Biochemist: A tryptophan sits in a loop of our target, right after a histidine and a proline. What surrounds it? The target is a barstar family protein from Streptomycetaceae: MTHPSPPERLLAVARWDLLPGHPWAGLAATPAGDVRRVAVDGQRCRTKADLLTTWAQALAFPGYFGHNWDAFEECLGDVLHPAGDPDRPSARLLVVVTDADALLADAPGAELTTLLRILDAAAVDHLLAVLFAARDPSATEYRLRAAARAL

The starting minibinder has 74 residues: MNIILLDELEIEGLTVVIEYDKDENEIIVSIYDDGEELVLRFYMTLRMNEEQMDFTIRQAIEVVKERKAKAEAQ

Computed backbone of the complex, before any changes:
Amino acid sequence: MTHPSPPERLLAVARWDLLPGHPWAGLAATPAGDVRRVAVDGQRCRTKADLLTTWAQALAFPGYFGHNWDAFEECLGDVLHPAGDPDRPSARLLVVVTDADALLADAPGAELTTLLRILDAAAVDHLLAVLFAARDPSATEYRLRAAARAL
Amino acid sequence: MNIILLDELEIEGLTVVIEYDKDENEIIVSIYDDGEELVLRFYMTLRMNEEQMDFTIRQAIEVVKERKAKAEAQ
Repeated sequence: MTHPSPPERLLAVARWDLLPGHPWAGLAATPAGDVRRVAVDGQRCRTKADLLTTWAQALAFPGYFGHNWDAFEECLGDVLHPAGDPDRPSARLLVVVTDADALLADAPGAELTTLLRILDAAAVDHLLAVLFAARDPSATEYRLRAAARAL
Repeated sequence: MNIILLDELEIEGLTVVIEYDKDENEIIVSIYDDGEELVLRFYMTLRMNEEQMDFTIRQAIEVVKERKAKAEAQ
């Protein structure tokens, strides 16, 4: 009898200063539609190289993508705010990372910190949400938050 | 632990609880289903503007609804 895997739980990484006066009641009026949704398998992102390849495929980065963090950050920004139409709203993007237990699990911790810095900066400037699903949510949350604190 | 309740909302059959964690300096969002079971908890950076926070919470709500629907179909 095989041991069933525990169900995945969702995580999002955030750190923040309190914004006074935010009208949380407005959430009911926030539109749900017109969002590009991308799933990324964390098992295909165990190393920096695998992550860069997997995310490039999932987000359809152009063929000239250089497979380094600077190129990743630039291409992610282009997906979120294409340069060809400054009058159009920024793209609305949801990324769900499944099996986030494995995300950069075979890489130095600094690589995870770098990924989170890039995602956090993009989420501050654009409509980007990144949710992490994990089989061991407590351990994965601890790892993600520890990497985020190093920023 | 210094947790401050910021708001508690009923949205589309879910209870969304928004709290501030003074020790970690972050917002905690907890989403409960109609049976009061915690189905998602996540944390947000306060460097986001209001539109970005609303967008993120809305996407979390949609993912919770989708995963709940999948579980009920099994």

Structural biologist: That is the target's W24. Every structure and binding outcome here is computed, and none comes from an assay. The binder's first two strands and its helix meet W24, while its fourth strand and the following loop run along target residues L10 to W16. The helix also lies across target L127 to L131, and binder glutamates pair with target R37, R145 and R149.

Biochemist: Call the best binder so far the parent. Would the candidate T45S+N49T tighten or loosen its grip?

Structural biologist: Neither, likely, by prediction. Both edits fall in the loop before the helix. T45 packs against target A14 and R15 and hydrogen-bonds to R15, whereas the smaller serine only grazes them. Position 49 has no lasting contact either way. The parent stays.

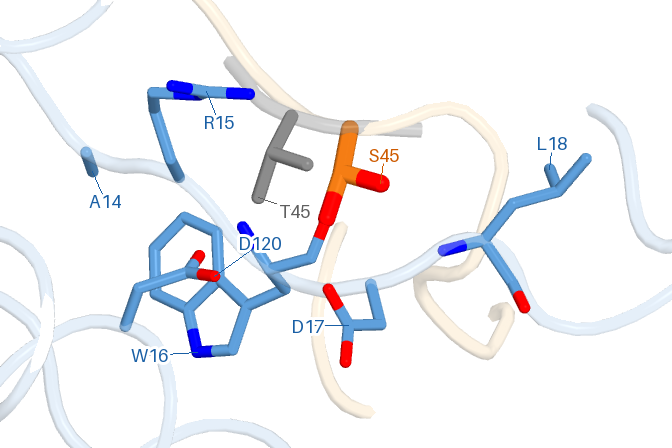
T45S near target A14, R15 and W16, with the old side chain gray, the new one orange and target residues blue. These views use one predicted model apiece and draw its polar contacts as dashes; some don't hold up in repeat predictions, and the text doesn't count them.

Biochemist: What's the binding outcome of V63A?

Structural biologist: No meaningful shift is predicted. The helix valine rests on target L131, which alanine hardly reaches. Elsewhere, binder R47 gains contacts with target D17 while binder R58 loses some of its own. Valine stays.

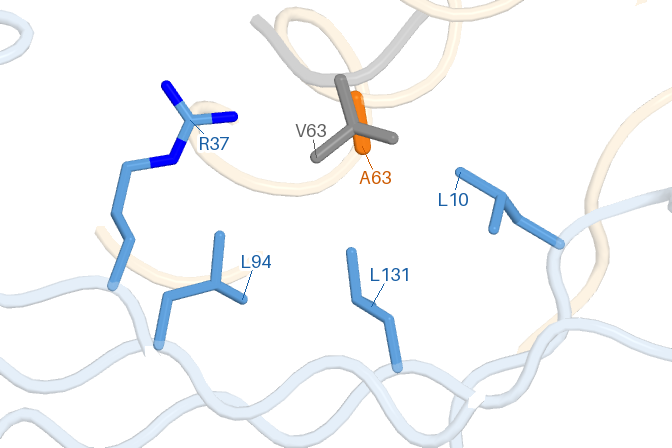
V63A beside target L10, L94 and L131.

Biochemist: Suppose someone swapped in L46P. Would that be an upgrade for binding?

Structural biologist: No, more of a wash in the predictions. This loop position still touches target W16 but loses its backbone hydrogen bond with target R15, perhaps because proline has no amide hydrogen. The parent is unchanged.

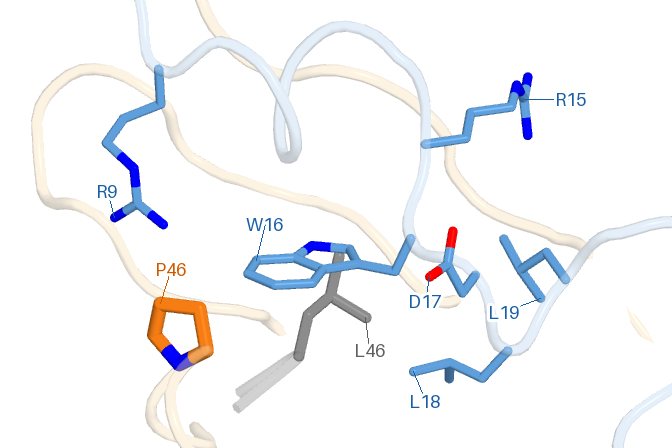
L46P near target R15, W16 and D17.

Biochemist: Would R47T+M48S+M53F tighten or loosen the grip?

Structural biologist: Neither, as modelled, so none is kept. Binder R47 gives up its salt bridge with target D120, and both new loop residues form backbone hydrogen bonds with target D17. In the helix, F53 touches target W24 as methionine does. Gains and losses may cancel.

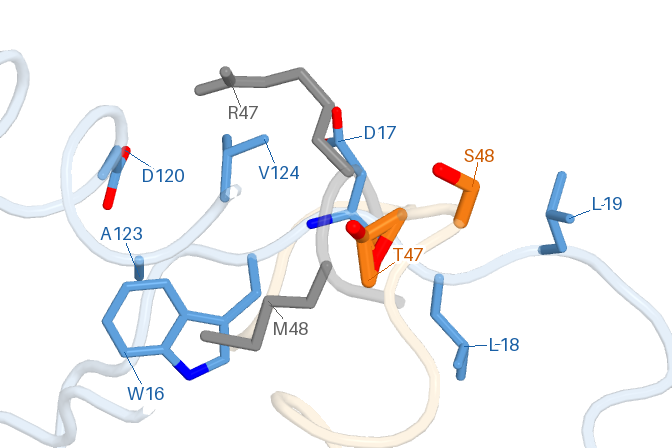
R47T+M48S among target D17, L18, D120 and V124.

Biochemist: What does F42L do to binding?

Structural biologist: A large predicted improvement, making this the parent. On the fourth strand, phenylalanine merely brushes target L11 and A12, and leucine merely brushes target L131. The smaller side chain may let the strand settle more easily, but the contacts don't explain so large a gain.

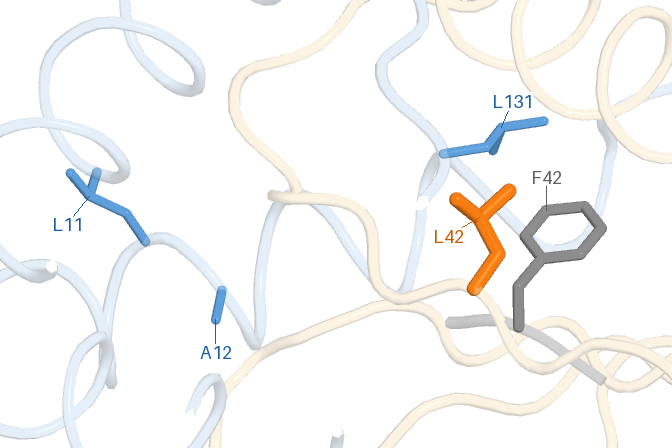
F42L near target L11, A12 and L131.

Biochemist: Would M53R+D54E be an upgrade?

Structural biologist: No, a predicted wash, so the parent holds. In the helix, R53 keeps methionine's contact with target W24 but not L19. E54 reaches target G26 in place of H22 and L27.

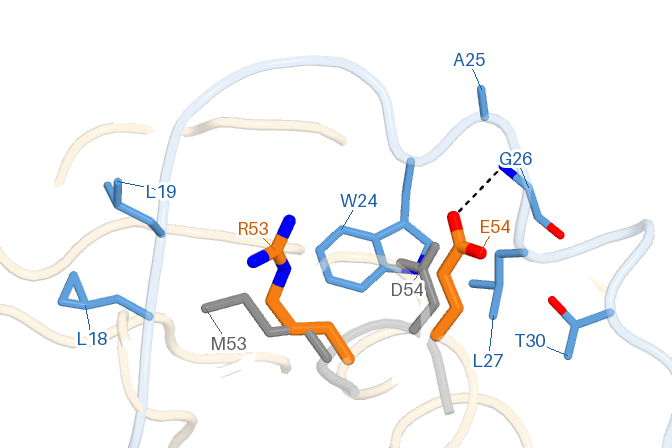
M53R+D54E near target L19, W24, G26 and L27.

Biochemist: Would E50N+F55N tighten or loosen the hold?

Structural biologist: Loosen it greatly, the predictions say, and the candidate is dropped. In the parent's helix, E50 hydrogen-bonds to target H22, and F55 nestles among target V35, R92, L93, L127, L128 and A129. A small polar amide probably suits that largely hydrophobic patch poorly, but no reliable pose emerges, and the edits aren't separated.

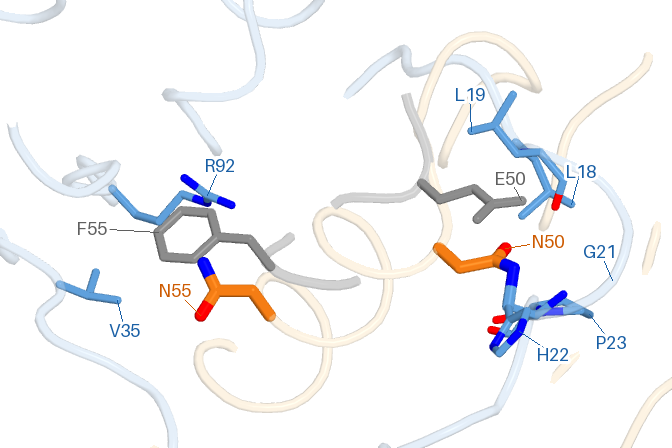
E50N+F55N with target H22, V35 and R92.

Biochemist: What's the binding outcome of F55V+E66Q?

Structural biologist: A large predicted reduction, again without a trustworthy pose. The helix loses both the aromatic ring and the charge that pairs with target R37. Either could matter, though suspicion falls on position 55, edited in both candidates. Neither edit survives.

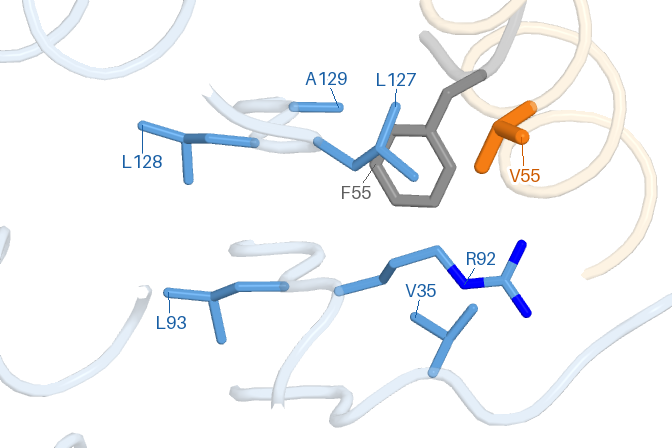
F55V amid target V35, L93, L127 and A129.

Biochemist: Suppose someone swapped in Y43H+M44L+T56N. An upgrade?

Structural biologist: Yes, a predicted upgrade, and all three carry forward. On the fourth strand, H43 keeps tyrosine's hydrogen bond to target E141 and adds one to R145, while position 44 has no stable contact before or after. In the helix, N56 still touches target A129 and adds a hydrogen bond to the target's L128 backbone. The added bonds may help, but no edit can take sole credit.

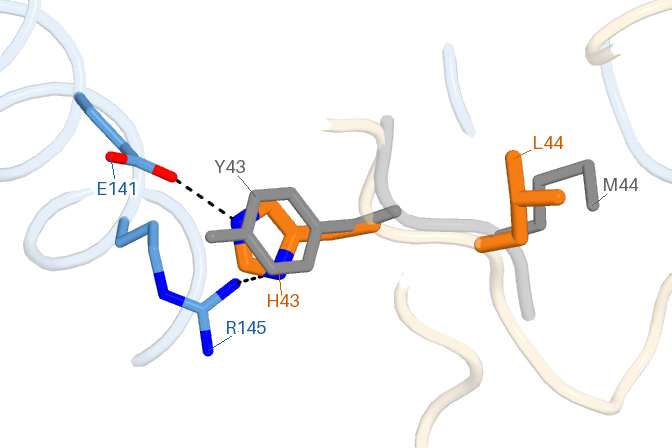
Y43H+M44L with target E141 and R145.

Biochemist: Would E24L tighten or loosen the grip?

Structural biologist: Loosen it, as computed. The binder's loop glutamate forms salt bridges with target R145 and R149, whereas leucine only leans on R149. Charge pairing seems to matter here, and glutamate stays.

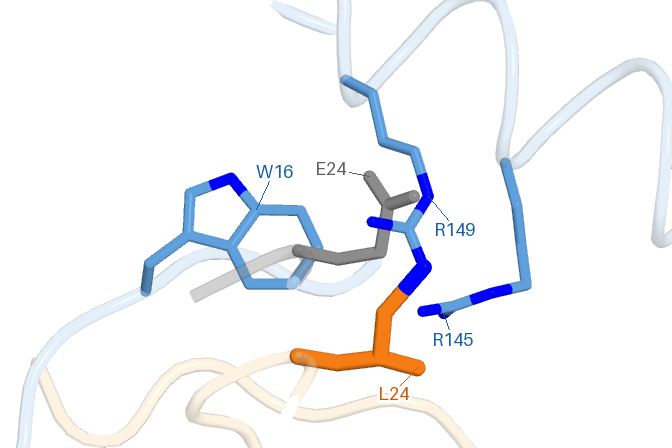
E24L beside target R145 and R149.

Biochemist: What's the outcome of D7N?

Structural biologist: No meaningful shift in predicted binding, so it isn't adopted. This first-strand position leaves target W24, the pose moves, and the helix loses hydrogen bonds to target H22. Those contacts appear dispensable.

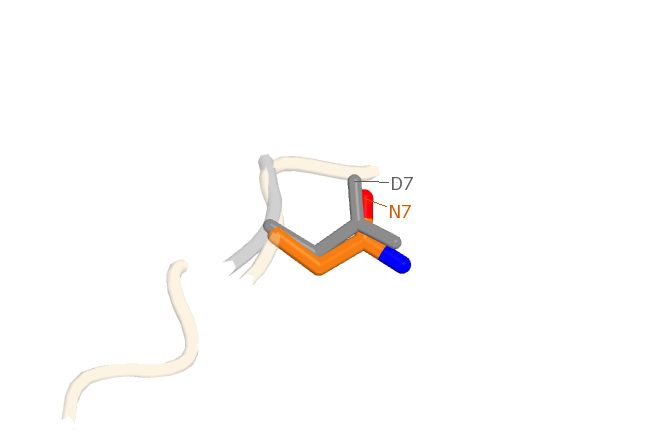
D7N, with the old binder laid onto the new pose and no target residue near enough to draw.

Biochemist: Would swapping in D54Q+E62L be an upgrade?

Structural biologist: No, the modelled result is a wash. Both are helix positions. Q54 stays against target L27 but loses aspartate's hydrogen bond to target H22, and L62 gives up only a glancing contact with target R37. The parent stands.

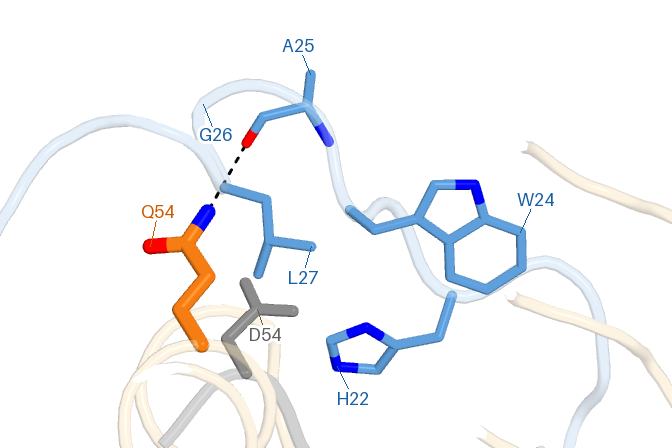
D54Q near target H22 and L27.

Biochemist: Would I18Y+K22D+D23L tighten or loosen binding?

Structural biologist: Neither is expected. On the second strand, isoleucine packs against target W24 and tyrosine finds no steady partner. Binder loop positions 22 and 23 stay out of the interface. Nothing carries forward.

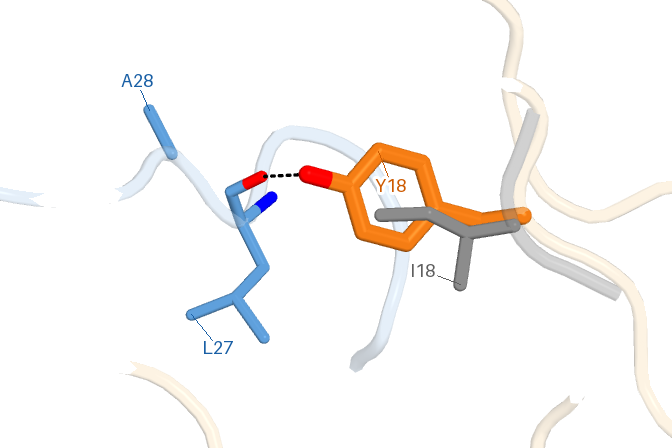
I18Y near target L27 and A28, with the old binder laid onto the new pose.

Biochemist: What's the binding outcome of R41K+R67V?

Structural biologist: A predicted improvement, giving a new parent. On the fourth strand, lysine preserves arginine's salt bridge with target E141. In the helix, R67 scarcely reaches the target, but in a shifted pose V67 and binder V63 meet target W24, which binder D7 and L9 leave. Hydrophobic packing may contribute, though neither edit is isolated.

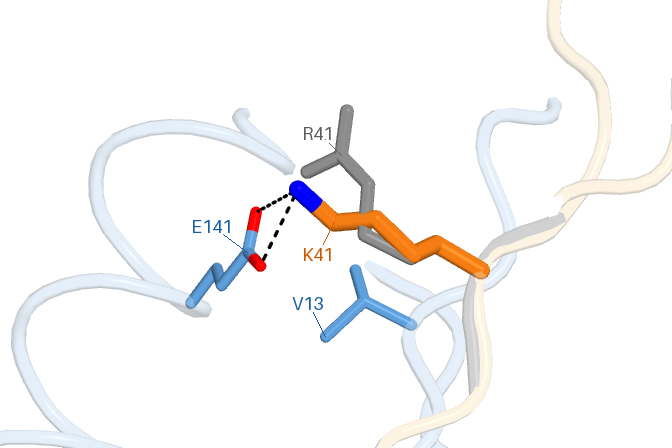
R41K near target V13 and E141, with the old binder laid onto the new pose.

Biochemist: Suppose someone swapped in F55M. Would that be an upgrade?

Structural biologist: No, a large predicted downgrade. Methionine keeps target L127, L128 and A129 but loses V35, R92 and L93. This edit stands alone, so it suggests that being hydrophobic isn't enough: the broad, rigid ring seems needed to span the patch. That fits the asparagine and valine candidates too. F55 stays.

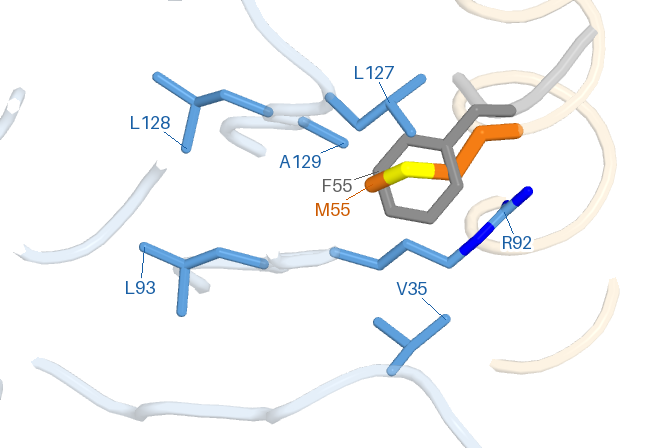
F55M among target V35, R92, L93, L127, L128 and A129.

Biochemist: Would V39R+L40A tighten or loosen the grip?

Structural biologist: Tighten it, by prediction, and this becomes the parent. V39 has no steady contact, while R39, in a shifted pose, pairs its backbone with target L10. Position 40 goes from skimming target L131 to packing against L10. The pair may extend the fourth strand's pairing with the target, with no evident role for arginine's charge.

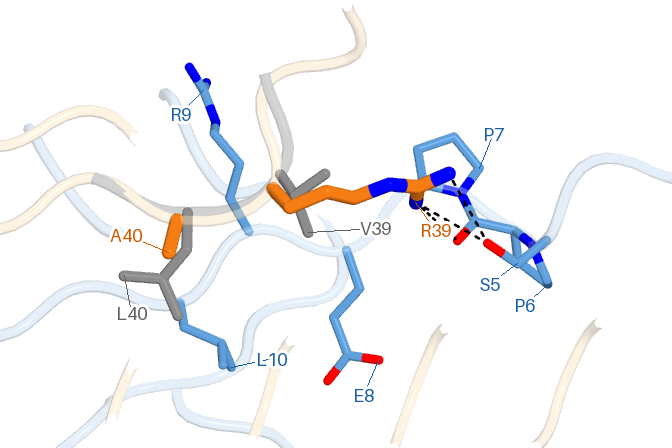
V39R+L40A near target R9 and L10, with the old binder laid onto the new pose.

Biochemist: What's the outcome of L46R?

Structural biologist: No meaningful shift is computed, so leucine stays. It packs against target W16, D17 and L18 and makes backbone hydrogen bonds with the first two. Arginine keeps none of this, so the contacts don't account for the tolerance.

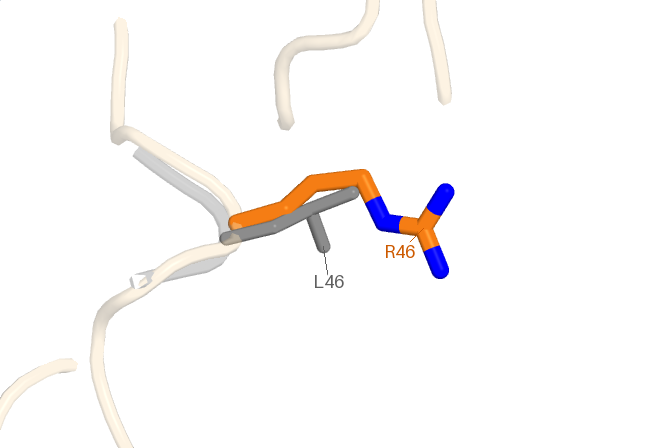
L46R, with the old binder laid onto the new pose and no target residue close enough to show.

Biochemist: Would R39K+I57E be an upgrade?

Structural biologist: No, a large predicted downgrade, with no dependable pose. Lysine could in principle keep R39's backbone bond to target L10. Glutamate, however, puts a charge where the helix's I57 packs against target W24 and L27. That is the likelier cause, though unproven. Both edits are dropped.

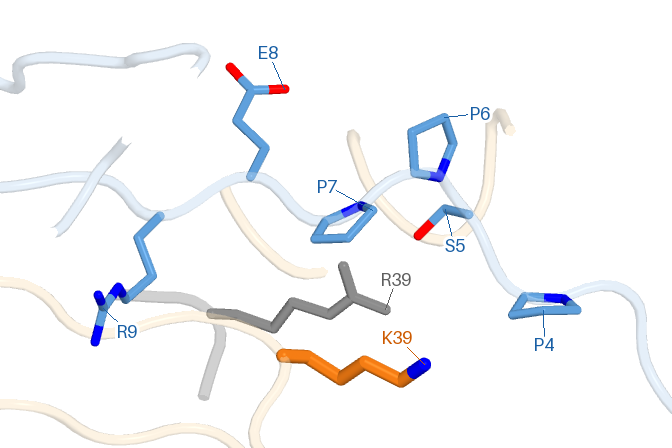
R39K near target P7, E8 and R9, with the variant laid onto the parent's pose.

Biochemist: Would A40K+T45K+L46K tighten or loosen the grip?

Structural biologist: Loosen it greatly, as modelled, so the parent remains. The pose shifts, and position 40 moves from target L10 to W16. The loop lysines lose their positions' contacts along target A14 to L18, and binder K41 loses its salt bridge with target E141. Three long, charged side chains may upset the strand's alignment, but the blame can't be divided.

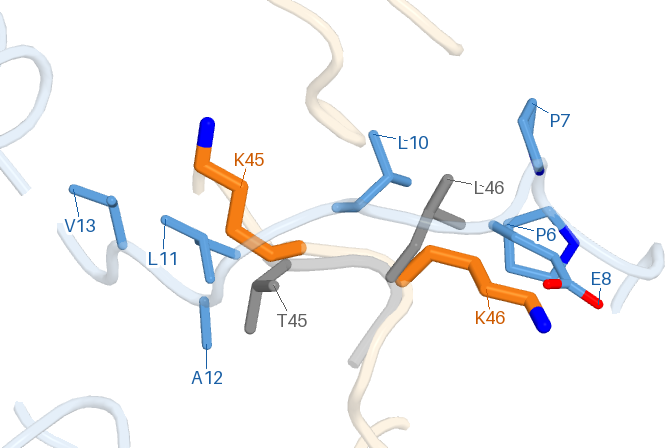
T45K+L46K near target L10 to V13, with the old binder laid onto the new pose.

Biochemist: Which design comes out best overall?

Structural biologist: The one carrying V39R+L40A+R41K+F42L+Y43H+M44L+T56N+R67V, predicted to bind far better than the start: MNIILLDELEIEGLTVVIEYDKDENEIIVSIYDDGEELRAKLHLTLRMNEEQMDFNIRQAIEVVKEVKAKAEAQ

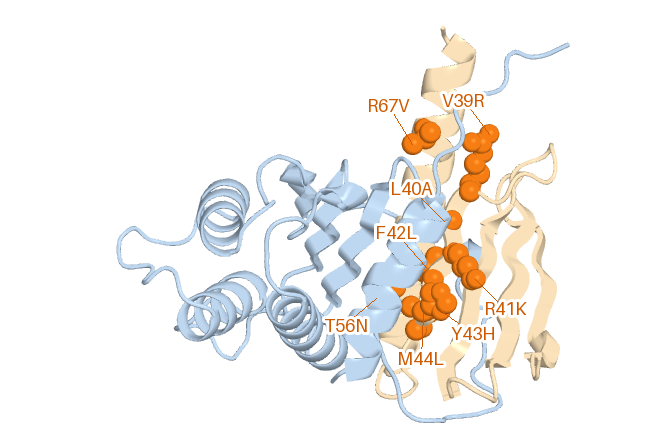
The final complex, target pale blue and binder pale orange, with side chains that differ from the start as orange spheres.

Biochemist: So what does this target want from a binder?

Structural biologist: The predictions favor a strand whose backbone pairs with target L10, A12 and A14. Along it they prefer leucine to phenylalanine at 42, while R39, A40, K41 and H43 are supported only within combined edits. On the helix they favor phenylalanine at 55, spanning target V35, L93 and L127 to A129, and probably a hydrophobic residue at 57 against target W24 and L27. An acid at binder position 24 suits target R145 and R149.

They disfavor replacing F55, removing that acid and, less certainly, putting a charge at 57 or lysines together at 40, 45 and 46. Binder positions 7, 18, 53 and 54, and 46 on its own, tolerate the edits tried without predicted gain.